Designing a nanobody against a RelE/ParE family toxin

The target is a bacterial RelE/ParE family toxin from a type II toxin-antitoxin system, or possibly one domain of it. The site in question combines a helical stretch near its N-terminus with neighbouring strands and loops.

Target sequence: MDILNSVEKKLDILNSVEKLDDLKSPPGNRLEALKGNLKGFHSIRINNQWRIIFQWQNGNVSKVQIIDYHD

Starting nanobody: QVQLVEYGGGSVQAGGYLRLSCVASGSGLIPDIFGWYRQAPGKERELVASITLDGSTNYADSVKGRFTISRDNAKNTVYLQMNSLKPEDTAVYYCAAVSLEGLSGVYWGQGTQVTVSS

Every structure and every change in binding described here is computed, and none has been measured. Numbering runs sequentially along each chain and follows no antibody scheme. Each mutant carries swaps in the nanobody and is compared with the reference, the best design so far.

1. The starting nanobody has no reliable placement on the target, so its CDR2 residues Thr52 and Ser56 have no assignable contacts. What do T52R and S56V do? Prediction: affinity is lower, and the start remains the reference. The mutant cannot be placed reliably either, so contacts offer no explanation.

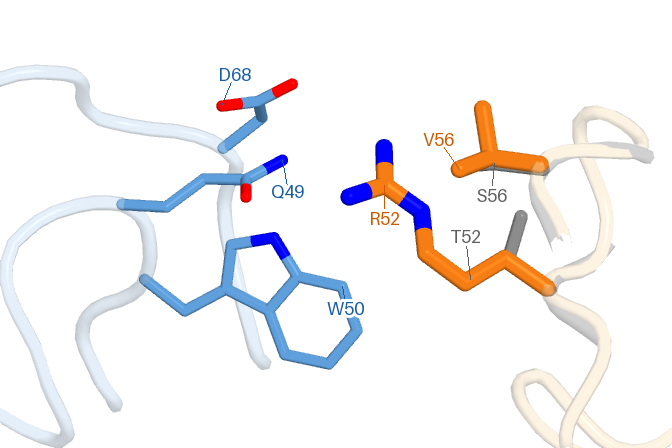
T52R and S56V with target Gln49, Trp50 and Asp68, showing old side chains in gray, new ones in orange and target residues in blue. Here and below, any dashes link polar atoms that lie close in one sampled model; a bond that most other predictions lack is treated as absent in the text.

2. What about S56Y together with G105E in CDR3, again with no known partners for the old residues? Prediction: this pair lowers affinity and is dropped. The binding mode stays uncertain, as does the cause.

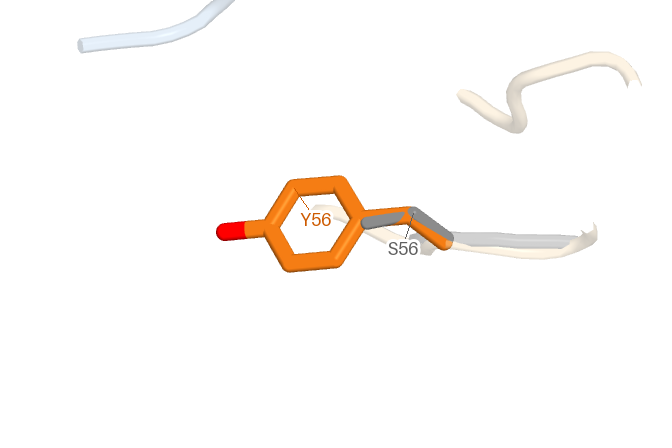
Close-up of S56Y, with no target residue near enough to draw.

3. Suppose Thr52 and Ser56, still without defined contacts, receive T52V and S56T. What follows? Prediction: affinity is higher, and this mutant becomes the reference. The nanobody now settles into a defined position, with Val52 and Thr56 both against target Trp50. Each swap brings a methyl group that plausibly suits the broad indole ring, though their contributions cannot be separated.

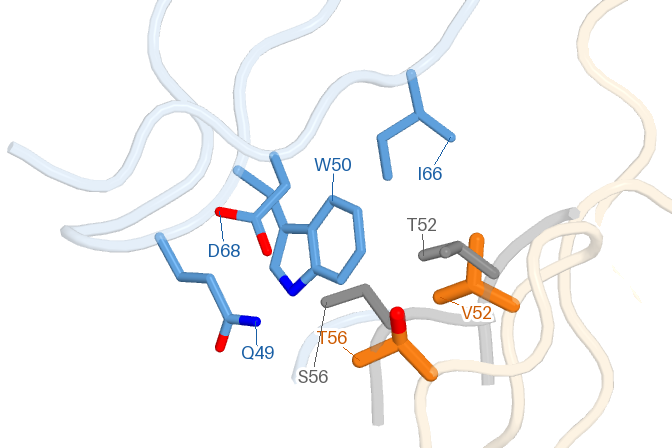
T52V and S56T with target Gln49, Trp50, Ile66 and Asp68.

4. Glu101 in CDR3 makes no lasting contact with the target. How does E101R fare? Prediction: affinity is far lower, so Glu101 stays. The complex loses its defined arrangement. Reversing the charge may matter, but the contacts do not explain the result.

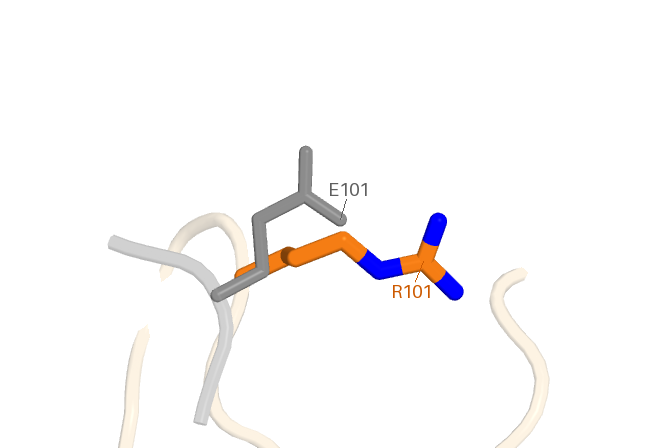
Close-up of E101R, with no target residue within drawing range.

5. Its neighbour Leu100 rests against target Leu11, Val64, Gln65 and Ile66. What happens with L100T? Prediction: much lower affinity, and the swap is discarded. No dependable binding mode remains. Threonine is shorter and more polar, and probably cannot cover this largely hydrophobic patch between helix and strand.

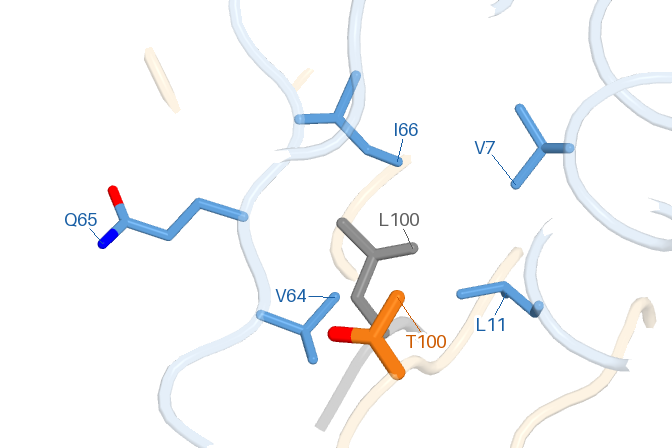
L100T with target Val7, Leu11, Val64, Gln65 and Ile66.

6. The nanobody's Gly105 only grazes target Leu11. What comes of adding a side chain with G105S? Prediction: affinity is lower, and glycine is kept. Ser105 brushes target Glu8, while binder Leu103 loses its backbone hydrogen bond to target Asn15. Glycine may permit a loop shape that serine disturbs.

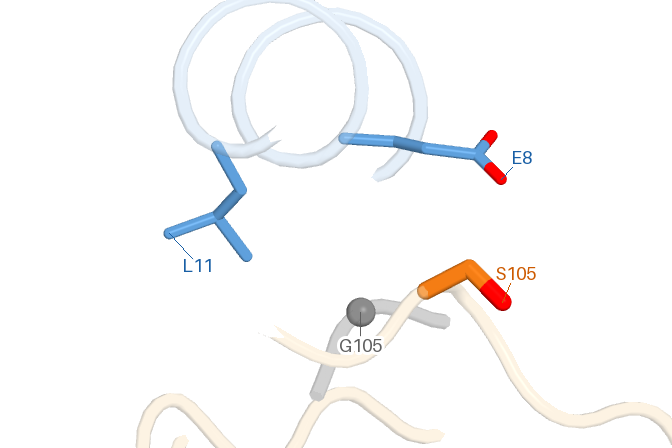
G105S with target Glu8 and Leu11.

7. Gly35 in CDR1 lightly touches target Leu4, and Ser50 in CDR2 skims target Ile3 and Leu4. Where do G35R and S50T lead? Prediction: affinity ends up far lower, and neither is kept. The mutant has no trustworthy placement. A long, charged arginine may fit poorly beside target Leu4, but it is not tested alone.

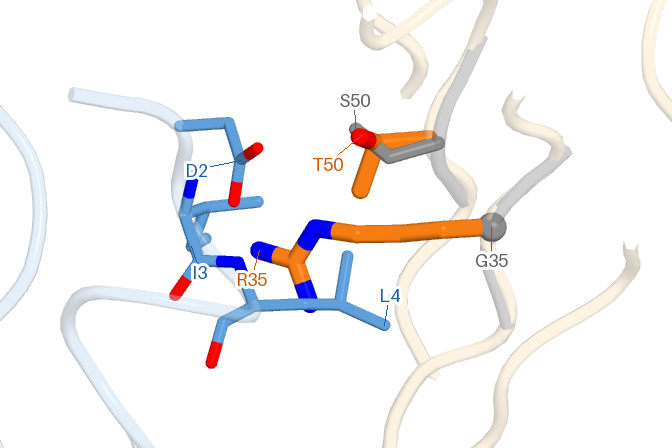
G35R and S50T with target Asp2, Ile3 and Leu4.

8. Leu103 in CDR3 lies against target Leu14, Asn15, Val61 and Val64, with a backbone hydrogen bond to Asn15. What does L103A do? Prediction: affinity is much lower, leaving the reference unchanged. The nanobody no longer docks convincingly. Alanine has the same backbone groups, so the likely cause is the missing hydrophobic bulk.

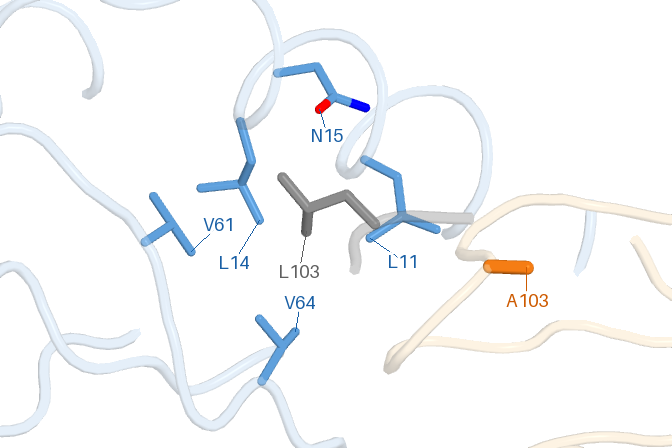
L103A with target Leu11, Leu14, Asn15, Val61 and Val64.

9. Take that same Leu103 along with CDR3's Ala97, which just reaches target Leu4. How do A97L and L103T compare with the reference? Prediction: they give far lower affinity and are set aside. No clear interface emerges. A short, polar residue at 103 probably loses packing as alanine does, although Leu97 may also contribute.

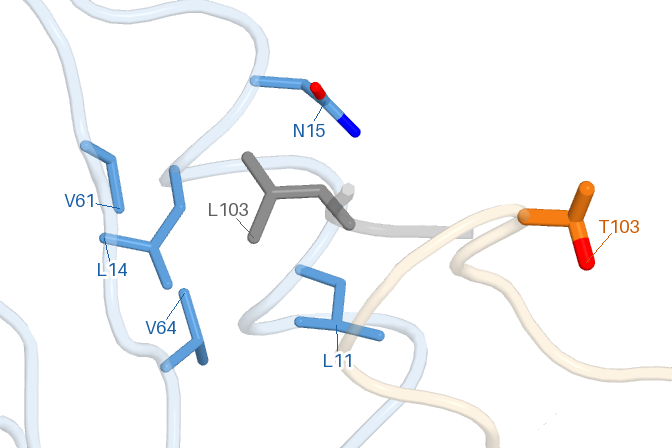
L103T with target Leu11, Leu14, Asn15, Val61 and Val64.

10. Ile33 in CDR1 contacts target Ile3 and Leu4, and Val106 in CDR3 contacts target Glu8. With binder Ser50 and Leu103 placed as before, what results from I33S, S50F, L103S and V106Y? Prediction: affinity is far lower, and all four are dropped. The new contacts cannot be determined. Losing two hydrophobic side chains could be responsible, as could crowding by two new rings.

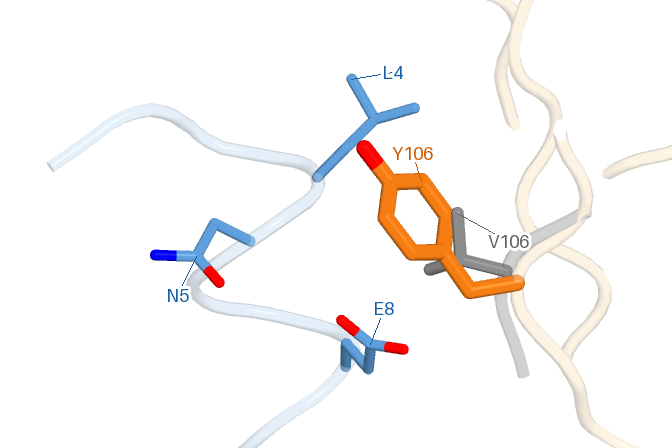
V106Y with target Leu4, Asn5 and Glu8.

11. What if Val106, lying against target Glu8, changes alone through V106I? Prediction: affinity comes out higher, making this the reference. Ile106 touches target Leu4, Asn5 and Glu8 and gains a backbone hydrogen bond to Glu8. Binder Ile33 picks up target Val7, and framework Leu47 picks up target Leu4. Binder Leu103, however, loses its contact with target Leu14 and its hydrogen bond to Asn15. The extra carbon seems to seat the nanobody better at the start of the helix, outweighing those losses.

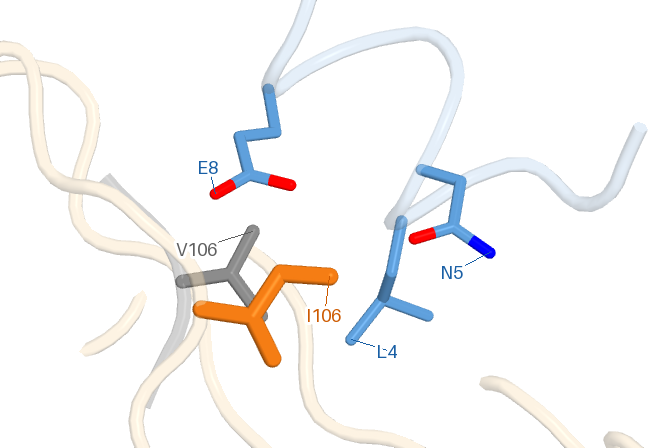
V106I with target Leu4, Asn5 and Glu8.

12. Within CDR3, Val98 contacts target Leu4, Ser99 grazes target Leu11, Gly102 has no steady partner, and Leu103 now meets target Asn15 and Val64. What do V98I, S99I, G102L and L103M do together? Prediction: higher affinity, and all four enter the reference. Ile98 reaches target Val7 as well as Leu4. Met103 spans target Leu11, Leu14, Asn15, Val61 and Val64, and the backbone hydrogen bond to Asn15 returns. Ile99 and Leu102 make no lasting contact. Broader hydrophobic coverage is a plausible reason, but no single swap can be credited.

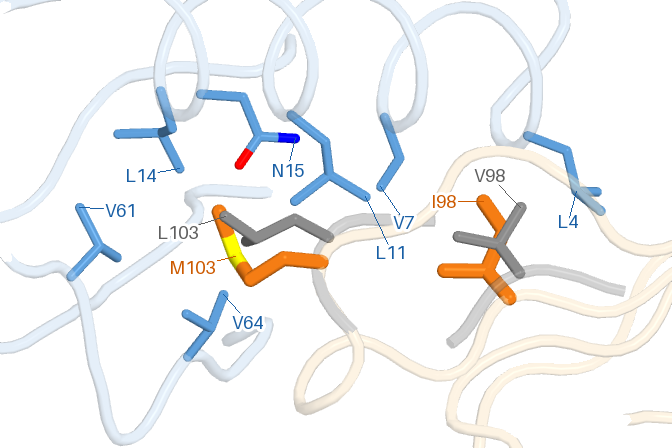
V98I and L103M with target Leu4, Val7, Leu11, Leu14, Asn15, Val61 and Val64.

13. Binder Leu100 still covers the patch around target Leu11 and Ile66, while Ile106 meets target Leu4, Asn5 and Glu8. What is the effect of L100Q with I106S? Prediction: affinity is much lower, so the reference stands. The binding mode becomes uncertain, probably because two nonpolar contact residues turn polar at once.

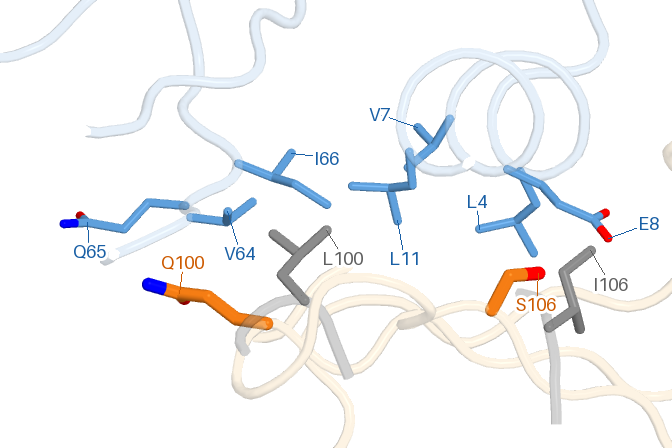
L100Q and I106S with target Leu4, Val7, Glu8, Leu11, Val64, Gln65 and Ile66.

14. Met103 bridges the target's helix and its Val61 and Val64. What does the reversal M103L do? Prediction: affinity is essentially unchanged, and the reference keeps methionine. Leu103 retains both target valines and the backbone hydrogen bond to Asn15, but gives up packing against the helix. Binder Glu101 gains hydrogen bonds to the backbone of target Lys63 and Val64, which may compensate.

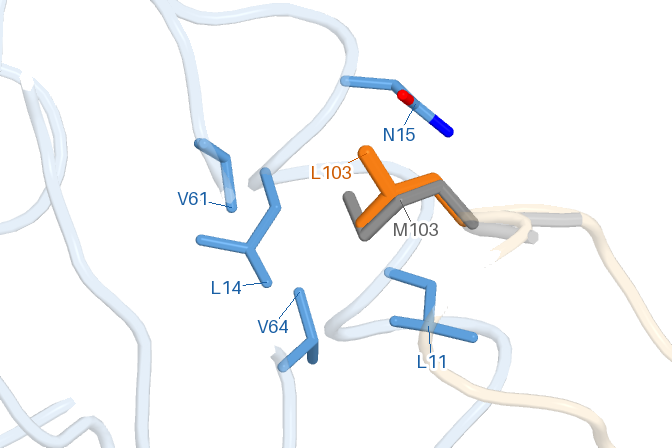
M103L with target Leu11, Leu14, Asn15, Val61 and Val64.

15. Binder Ala97 skims target Leu4, Ile98 contacts target Leu4 and Val7, and binder Leu100 and Ile106 sit as before. How about A97L, I98V, L100F and I106F? Prediction: affinity is far lower, and none is carried forward. The nanobody cannot be positioned with confidence. All four new residues are hydrophobic, which suggests that size and shape matter too.

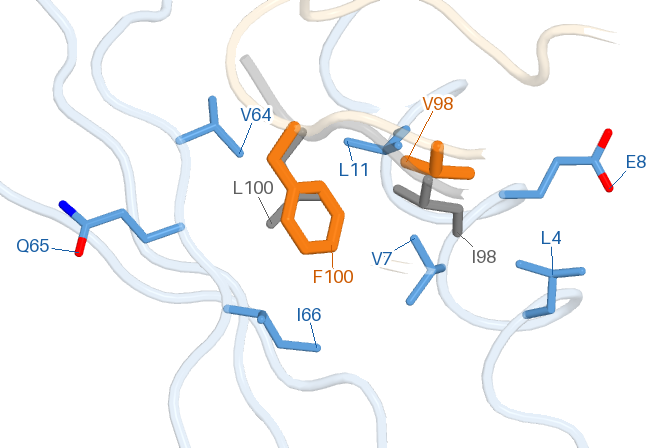
I98V and L100F with target Leu4, Val7, Glu8, Leu11, Val64, Gln65 and Ile66.

16. Binder Ser50 brushes target Ile3 and Leu4, Ser104 grazes target Leu11, and Met103 and Ile106 hold their contacts around target Asn15 and Glu8, respectively. What follows from S50T, M103Q, S104V and I106L? Prediction: much lower affinity, and the reference is retained. Thr50 now sits against target Ile3 and Leu4, while Val104 still only grazes Leu11. Gln103 keeps target Val64 and the Asn15 hydrogen bond and adds one to target Val61's backbone, but loses the other packing. Leu106 keeps target Leu4 and Glu8, without the Asn5 contact or the hydrogen bond. Framework Tyr37 and Leu47 both lose target Leu4. Reduced hydrophobic packing may outweigh the gains, though no swap is isolated.

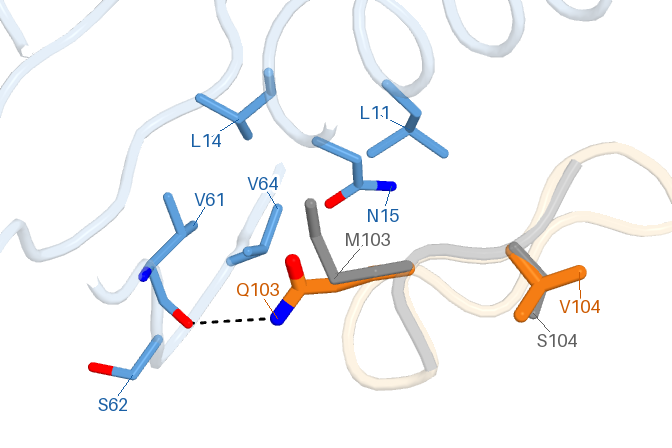
M103Q and S104V with target Leu11, Leu14, Asn15, Val61, Ser62 and Val64.

The best design overall is mutant 12, carrying T52V, S56T, V98I, S99I, G102L, L103M and V106I. Its predicted affinity is far higher than the start's, and its interface is modelled with confidence.

Final nanobody: QVQLVEYGGGSVQAGGYLRLSCVASGSGLIPDIFGWYRQAPGKERELVASIVLDGTTNYADSVKGRFTISRDNAKNTVYLQMNSLKPEDTAVYYCAAIILELMSGIYWGQGTQVTVSS

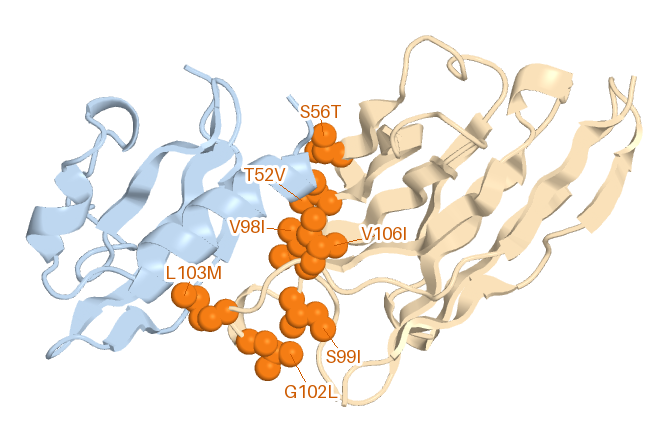
The whole final complex, with the target in pale blue, the nanobody in pale orange and side chains that differ from the start as orange spheres.

So what does this target want from a binder? The predictions favor well-fitted, nonaromatic hydrophobic side chains in CDR3: Leu100 between target Leu11 and Ile66, methionine or leucine at 103 against target Val61 and Val64, and isoleucines at 98 and 106 around target Leu4. Binder Ile33, Tyr37 and Leu47 also surround that leucine, with Tyr37 hydrogen bonding to target Asp2. In CDR2, the compact Val52 and Thr56 pair suits target Trp50, while binder Asp54 lies near target Asp68, a possible repulsion that remains untested. The predictions favor keeping Glu101 and Gly105, and avoiding small or polar residues at 100 and 103. Aromatic rings at 100 or 106 and larger residues at 35 or 97 also look unfavorable, although that evidence comes only from combined swaps.